Biochemist: Which surface does this antibody Fv cover on its target, the lysozyme inhibitor LprI-like N-terminal domain-containing protein from Pseudomonadota?

The target sequence is: MLLLLSGIAPAASFSCSSASSPDEKAICADRELSEKDVRMATTYDMLRKVVLMGGRGALQDEQTAWLQKRRECGKNTVCLSHLYDDRINTLDSQYQHIVASLNR

The starting heavy and light chains are: VH: QVQLVQSGAEVKKPGASVKVSCKASGYTFTDSAINWMRQAPGQGLEWMGWIDSEYGVTTYADKFQGRVTFTLDTSISTAYMELSRLRSDDTAVYYCARSDYKSGVSGAFDIWGQGTLVTVSS VL: DVVMTQSPLSLPVTLGQPASISCRSSQSVVDIFGLTLLHWYLQKPGQSPQLLIYEVSKRFSGVPDRFSGSGSGTDFTLKISRVEAEDVGVYYCMQEGLIPITFGQGTKLEIK

In silico complex, binder last:
């Protein structure tokens, strides 16, 4: 099959071909938002692997709540951009804290 | 109905290795982690580390790093703990316990195996 | 490592009387998500440990309401309002807020 979809369309962590909500469509249409989404999702997955089960449950609950806030931005790219920046910063800080606690 | 069943007691000589199994039933094994503890005769509980069943990621307590290995066989819902270069002060009851982020108990160990006595003597 | 210090280590109690067990951590056990992941277990004679209280004060399913937990910061308490014969055993606090997971030394409760 020809790779005509390469490099542009599926930049997000979710399938853009099945994006259904205004926020998902806006993310898929905006390269910077798609790149932020991939970074956020990658950081989330990395953090999830290093937390204990109490923390894993809490992390998943935080992510679910954050996704609801993202939905509330709708197609507003300024809202989405700030929300992604805040979430990435939070996840990065949490990850660094966990990694530091594993050092002896 | 939910249970963890461990392998039977073992007697080993110093320098040998032991492998203890922990078979899970009655719940979704891959949504959880297996924690390993030990309890020397007359002593308290000591956490040795854990292996999550979702990713296979291990964390070992520093005291056991380099001597203990945790593995899984998800096809039979079983976790294993292997402790090498055994010493007499490794004589203990070894426990597996489940933690589960979906259990509603904040990762507390809600199900424990029955324990496996490992005796190390010359 | 977080050191969990229990007191007393031995607790003889008259049947029907209250009991109180202290657990102190060497540092905060609040995790990066703001949870105080401090749990209590009972190991009855000859048995595996069993969960009693999770997240400081929440009773596990099937645990009688005579058991209660409290505390904040680094000081935590398990209380039994009226000790029954089936409460005999060793009580452990455990923190999972920081790696490695650590237990207190245990408090042996006996009926005198």

Structural biologist: It covers a short loop and its flanking helices, from target Arg48 to Glu62, plus a helical patch around Gln94. The structures and every effect on binding are computed predictions, not measurements. Numbering is sequential along each chain, and antibody residues are always marked heavy or light.

Biochemist: Take heavy Ala33→Glu with light Phe33→Ile. The alanine touches target Met53, and the phenylalanine lies against Val51, Gly55, Ala58, Leu59, Glu62 and Gln94. Does this mutant outperform the start?

Structural biologist: No, it is predicted to underperform badly, so the start stays. No reliable pose emerges. Placing a charge beside methionine and shrinking a well-surrounded ring could each be costly.

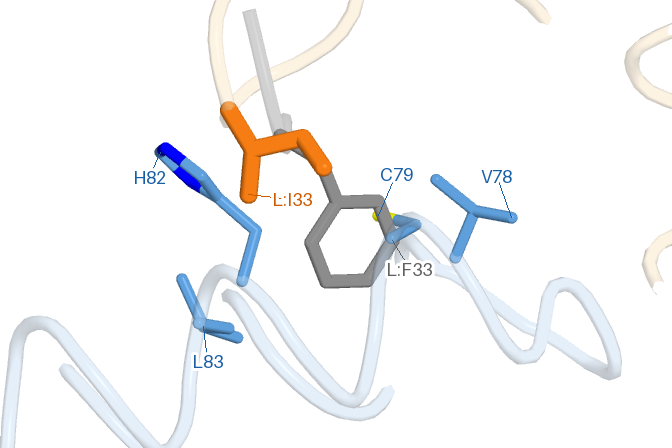
Light Phe33→Ile near target Val78, Cys79, His82 and Leu83, with the old binder laid onto the new pose, the old side chain gray, the new orange and the target blue. The close-ups each come from a single predicted structure, whose polar contacts are dashed; only those that persist from model to model count as bonds in the text.

Biochemist: Is heavy Ser32→Glu with light Leu35→Asp an upgrade? The serine grazes target Met53, and the leucine rests on Ala58.

Structural biologist: No, it's a large predicted downgrade, and is dropped. The binding position becomes uncertain, perhaps because these nonpolar neighbours cannot repay a carboxylate for losing its water.

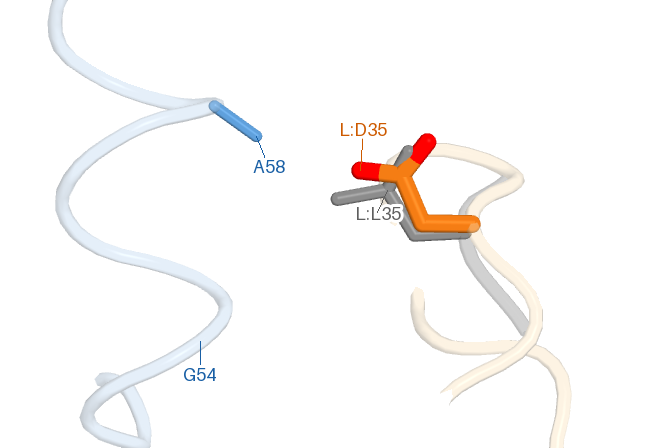
Light Leu35→Asp with target Gly54 and Ala58.

Biochemist: With heavy Ser99→Leu and heavy Tyr101→Ile, does the binder become less sticky? The serine contacts target Met53. The tyrosine hydrogen-bonds to Arg48 and lies against Met53, Arg56, Gly57 and Gln60.

Structural biologist: Yes, far less sticky in the prediction, so neither is kept. There is no trustworthy pose to inspect, but isoleucine cannot supply that hydrogen bond, and leucine may crowd Met53.

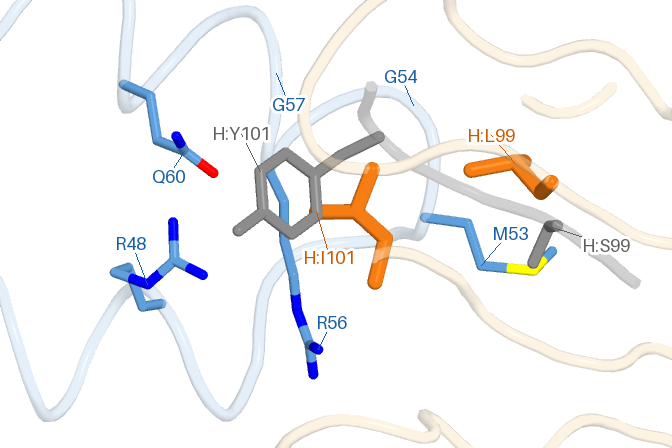
Heavy Tyr101→Ile and Ser99→Leu with target Arg48, Met53, Arg56 and Gln60.

Biochemist: Would heavy Tyr55→Trp with light Ile32→Phe hold the target more firmly? This tyrosine hydrogen-bonds to target Arg48 and contacts Lys49 and Arg56, while the isoleucine meets Gln94, His97 and Ile98.

Structural biologist: No, much less firmly as modelled, and the start stands. Tryptophan keeps the same neighbours without the hydrogen bond, and heavy Glu54 loses its salt bridge to Arg48. Phenylalanine trades target Ile98 for Ser93. Poorer polar pairing at Arg48 is a plausible cause.

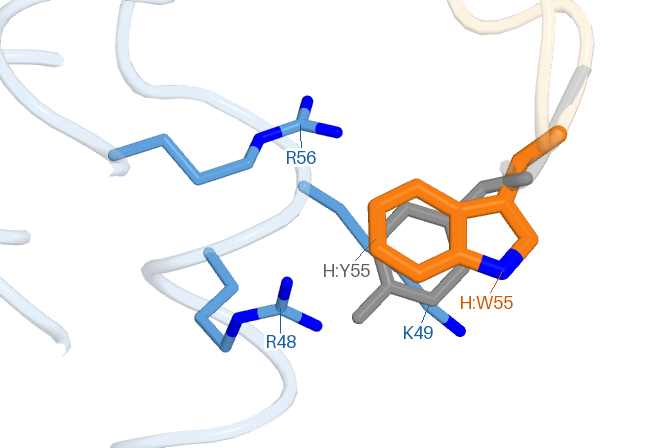
Heavy Tyr55→Trp with target Arg48, Lys49 and Arg56.

Biochemist: Heavy Trp50→Val replaces a ring against target Val51, Leu52 and Met53, and heavy Tyr101→Asn replaces a partner of Arg48. Does this pair outperform the start?

Structural biologist: No, its predicted binding falls far short, and it is discarded. The antibody has no convincing placement, possibly because both smaller side chains leave gaps where rings covered the target.

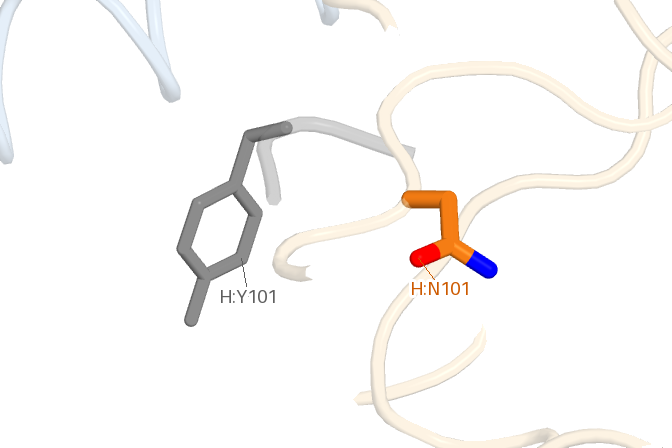
Heavy Tyr101→Asn, with the old binder laid onto the new pose and no target residue near enough to draw.

Biochemist: Is light Glu96→Tyr with light Ile99→Met an upgrade? The glutamate hydrogen-bonds to the backbone of target Gly54, and the isoleucine touches Leu52 and Leu102.

Structural biologist: No, it's a predicted downgrade, and isn't retained. Tyrosine meets Leu52 and bonds to the Met53 backbone instead, while methionine keeps only Leu52. The new contacts apparently don't make up for those lost.

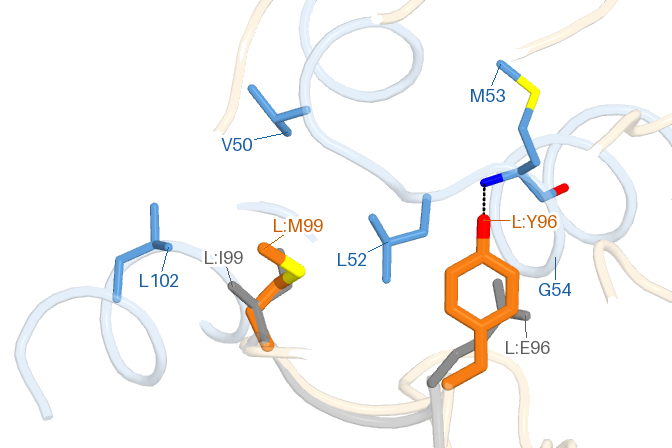
Light Glu96→Tyr and Ile99→Met with target Leu52, Met53, Gly54 and Leu102.

Biochemist: Does heavy Tyr55→Leu with heavy Gly107→Pro make it less sticky? The tyrosine bonds to target Arg48, and the glycine just brushes Met53 and Gly54.

Structural biologist: Yes, it is expected to be much less sticky, so both are dropped. The pose is unresolved. Leucine lacks the bonding hydroxyl, and proline could distort the heavy chain's third binding loop.

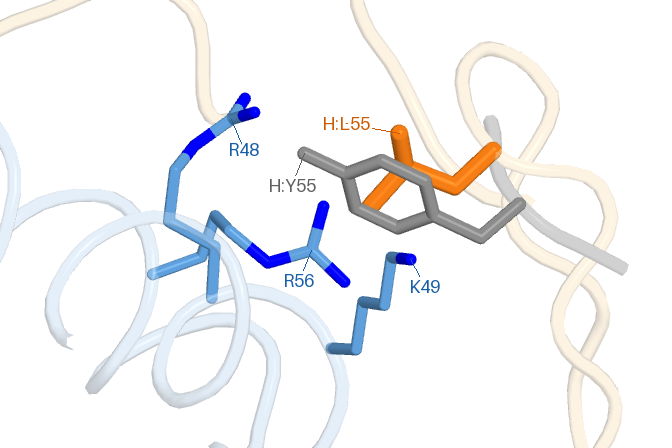
Heavy Tyr55→Leu with target Arg48, Lys49 and Arg56.

Biochemist: Heavy Tyr55→Thr and heavy Tyr101→Thr change both tyrosines that bond to target Arg48. Would that hold more firmly?

Structural biologist: No, far less firmly by prediction, leaving the start in place. No dependable pose appears. Threonine has a hydroxyl too, but probably holds it too close to the backbone to reach the arginine.

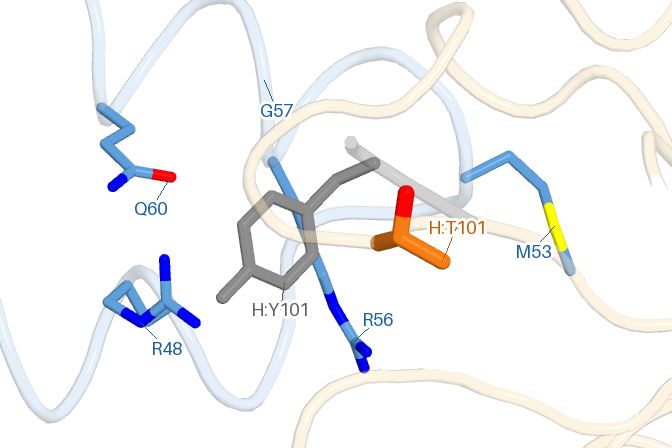
Heavy Tyr101→Thr with target Arg48, Met53, Arg56, Gly57 and Gln60.

Biochemist: Does light Asp31→Asn with light Leu98→Ile outperform the start? The aspartate skims target Gly55, and the leucine has no consistent target contact.

Structural biologist: Yes, it is predicted to outperform it, and becomes the best design so far. Asparagine lightly touches Gly54 and Gly55, and isoleucine finds no steady partner, so the contacts don't explain the gain. Removing a charge beside the glycines might help.

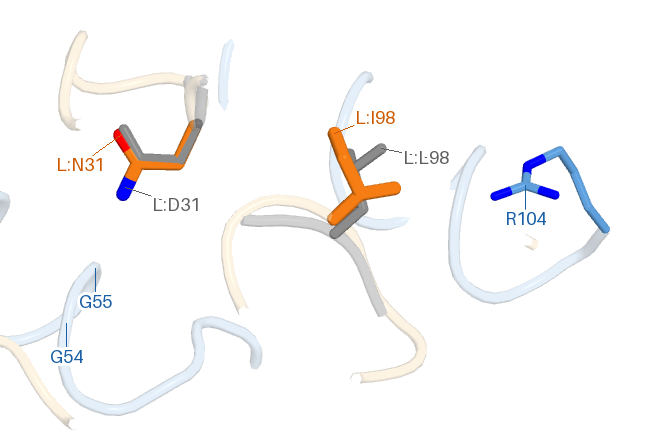
Light Asp31→Asn and Leu98→Ile with target Gly54, Gly55 and Arg104.

Biochemist: On that background, is heavy Ala33→Phe with heavy Ser99→Asn an upgrade? Both old residues sit against target Met53.

Structural biologist: Yes, a predicted upgrade, and both carry forward. Each still touches Met53, and the phenylalanine also reaches Arg56. Heavy Asn35 and heavy Phe109 now meet Met53 too, although heavy Tyr101 leaves it, heavy Trp50 loses Val51 and light Phe33 loses Gln94. A snugger pocket for the methionine probably outweighs those losses.

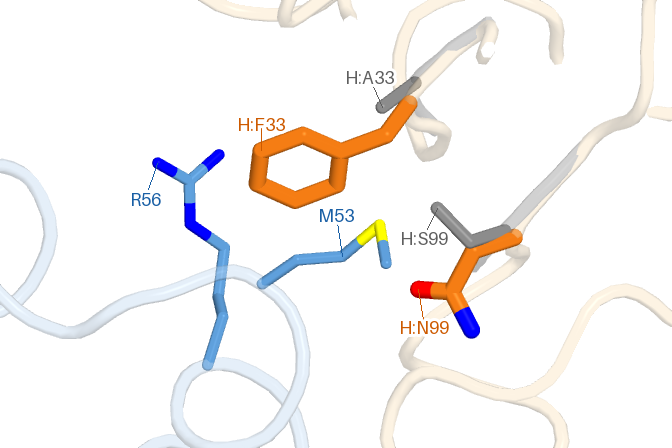
Heavy Ala33→Phe and Ser99→Asn with target Met53 and Arg56, the old binder laid onto the new pose.

Biochemist: Does adding heavy Val57→Leu and light Leu37→Gln make it less sticky? The valine makes no lasting target contact, and the light-chain leucine rests on target Gly54.

Structural biologist: No, it is computed to be stickier, and is now the best design so far. The longer leucine reaches target Lys49, while glutamine only grazes Gly54. Light Phe33 regains Gln94, and light Glu96 adds contact with Leu52 and a hydrogen bond to the Met53 backbone. Either the lysine contact or this resettling could be responsible.

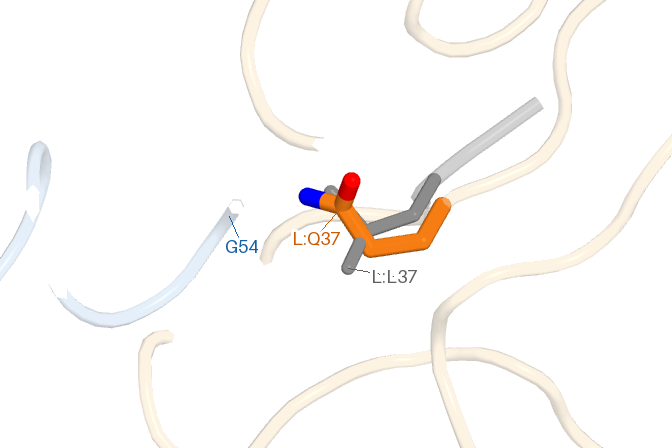
Light Leu37→Gln with target Gly54.

Biochemist: Would it hold more firmly with the reversions heavy Phe33→Ala and heavy Asn99→Ser? Both current residues contact target Met53, and the ring also meets Arg56.

Structural biologist: No, less firmly in the prediction, so phenylalanine and asparagine stay. The smaller residues touch only Met53. Heavy Tyr101 picks up Met53 and Gln60, but heavy Asn35, heavy Phe109 and light Glu96 stop packing against the methionine. That supports the pocket explanation without separating the two mutations.

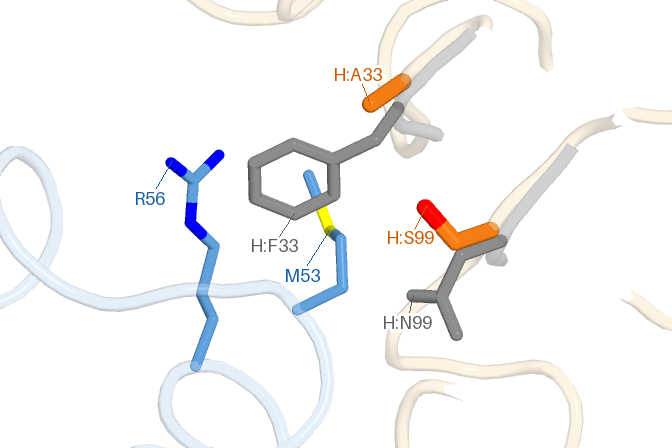
Heavy Phe33→Ala and Asn99→Ser with target Met53 and Arg56.

Biochemist: Does heavy Asn99→Asp with light Glu96→Tyr outperform the best design so far? The asparagine touches target Met53. The glutamate contacts Leu52 and bonds to the Met53 and Gly54 backbone.

Structural biologist: No, it is predicted to do far worse, and is set aside. With no credible pose, I can only infer that charge suits the methionine pocket poorly, or that tyrosine disrupts the backbone bonding.

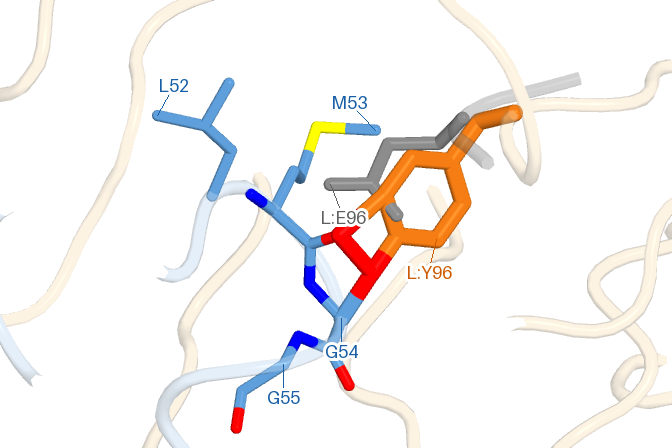
Light Glu96→Tyr with target Leu52, Met53, Gly54 and Gly55.

Biochemist: Is heavy Leu57→Glu with heavy Phe109→Arg an upgrade? The leucine lies along target Lys49, and the phenylalanine against Met53.

Structural biologist: No, a steep predicted downgrade, so neither stays. Glutamate forms a salt bridge with Lys49, but arginine hardly reaches Met53. Heavy Glu54 loses its bridge to Arg56, heavy Tyr55 its packing there, and light Phe33 its contact with Val51. The new ion pair seems poor compensation for a disturbed pocket and rim.

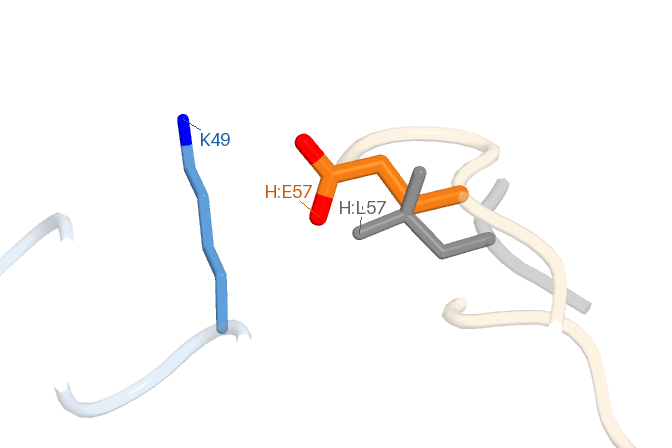
Heavy Leu57→Glu with target Lys49.

Biochemist: With heavy Tyr55→Asp and light Glu96→Met, is it less sticky? The tyrosine bonds to target Arg48 and touches Lys49 and Arg56, while the glutamate bonds to the Met53 and Gly54 backbone.

Structural biologist: Yes, much less sticky as modelled, and the mutant is dropped. Aspartate makes a salt bridge to Lys49, which heavy Leu57 no longer contacts, and methionine merely rests against Met53. Losing hydrogen bonds at both positions likely matters.

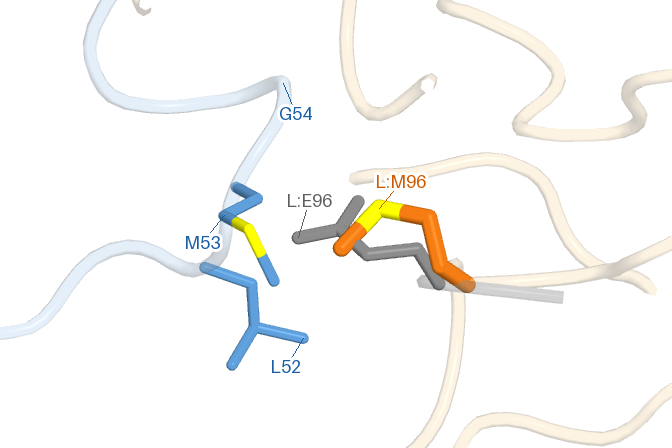
Light Glu96→Met with target Leu52, Met53 and Gly54.

Biochemist: Would heavy Ser106→Trp with heavy Gly107→Ile hold more firmly? Both old residues only brush target Met53 and Gly54.

Structural biologist: No, the predicted hold is far weaker, so the small residues remain. Tryptophan covers Gly54, Gly57 and Ala58, and isoleucine skims Gly54. However, heavy Tyr101 loses its bond to Arg48, and light Glu96 loses Leu52 and its Met53 backbone bond. The bulk may push these partners apart.

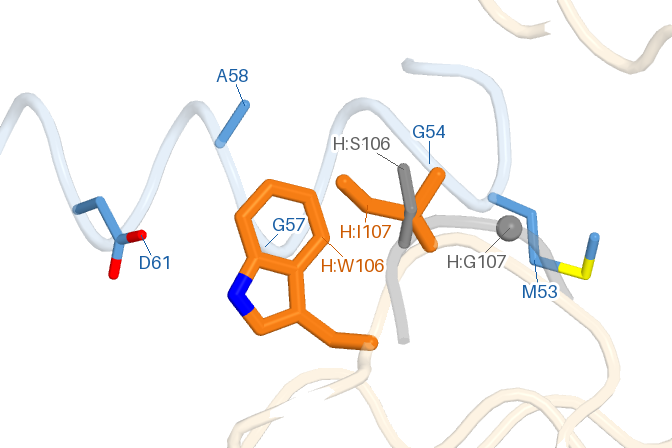
Heavy Ser106→Trp and Gly107→Ile with target Met53, Gly54, Gly57, Ala58 and Asp61.

Biochemist: Does heavy Phe33→Ile with heavy Tyr101→Phe outperform the best design so far? The phenylalanine contacts target Met53 and Arg56, and the tyrosine touches Arg56 and bonds to Arg48.

Structural biologist: No, it is predicted to underperform, and isn't kept. Isoleucine retains only Met53, and the new phenylalanine keeps Arg56 but has no hydroxyl for Arg48. Either loss could explain it.

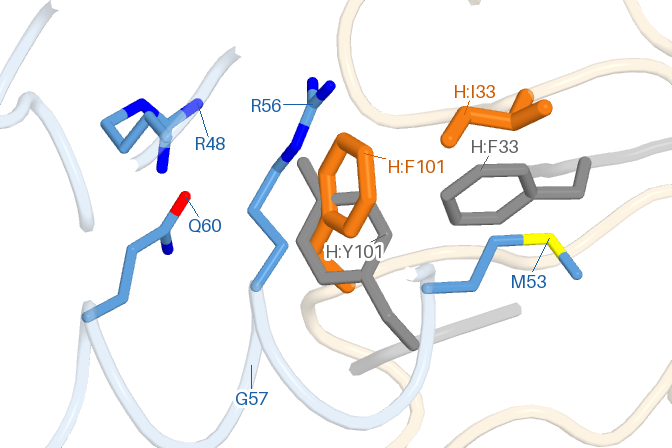
Heavy Tyr101→Phe and Phe33→Ile with target Arg48, Met53 and Arg56.

Biochemist: Which design is best overall?

Structural biologist: The one carrying heavy Ala33→Phe, Val57→Leu and Ser99→Asn, with light Asp31→Asn, Leu37→Gln and Leu98→Ile. It is predicted to bind far better than the start, with a confidently modelled interface.

Its sequences are: VH: QVQLVQSGAEVKKPGASVKVSCKASGYTFTDSFINWMRQAPGQGLEWMGWIDSEYGLTTYADKFQGRVTFTLDTSISTAYMELSRLRSDDTAVYYCARNDYKSGVSGAFDIWGQGTLVTVSS VL: DVVMTQSPLSLPVTLGQPASISCRSSQSVVNIFGLTQLHWYLQKPGQSPQLLIYEVSKRFSGVPDRFSGSGSGTDFTLKISRVEAEDVGVYYCMQEGIIPITFGQGTKLEIK

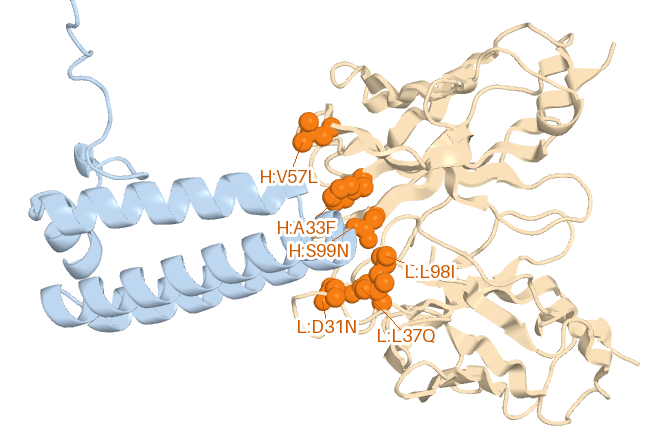
The whole final complex, with the target pale blue, the binder pale orange and side chains that differ from the start as orange spheres.

Biochemist: So what does this target want from a binder?

Structural biologist: The mutations come in pairs, so individual preferences are inferences. The predictions favor enclosing target Met53 in aromatic rings and neutral amides: heavy Phe33, Trp50 and Phe109, with heavy Asn35 and Asn99.

At the target's basic patch, they favor heavy Tyr55 and Tyr101 hydrogen-bonding to Arg48, acidic heavy Asp52 and Glu54 pairing with the arginines, and nonpolar heavy Leu57 against Lys49. Light Glu96 supplies a carboxylate for the Met53 and Gly54 backbone, while light Ile32, Phe33 and Ile99 give hydrophobic cover to the neighbouring helices and loop.

They disfavor new charges around the Met53 side chain or Ala58, bulky or rigid residues at heavy 106 and 107, and replacing the contacting aromatics or light Glu96. Mutants that gain a salt bridge or extra packing while giving up existing polar bonds are consistently predicted to bind worse.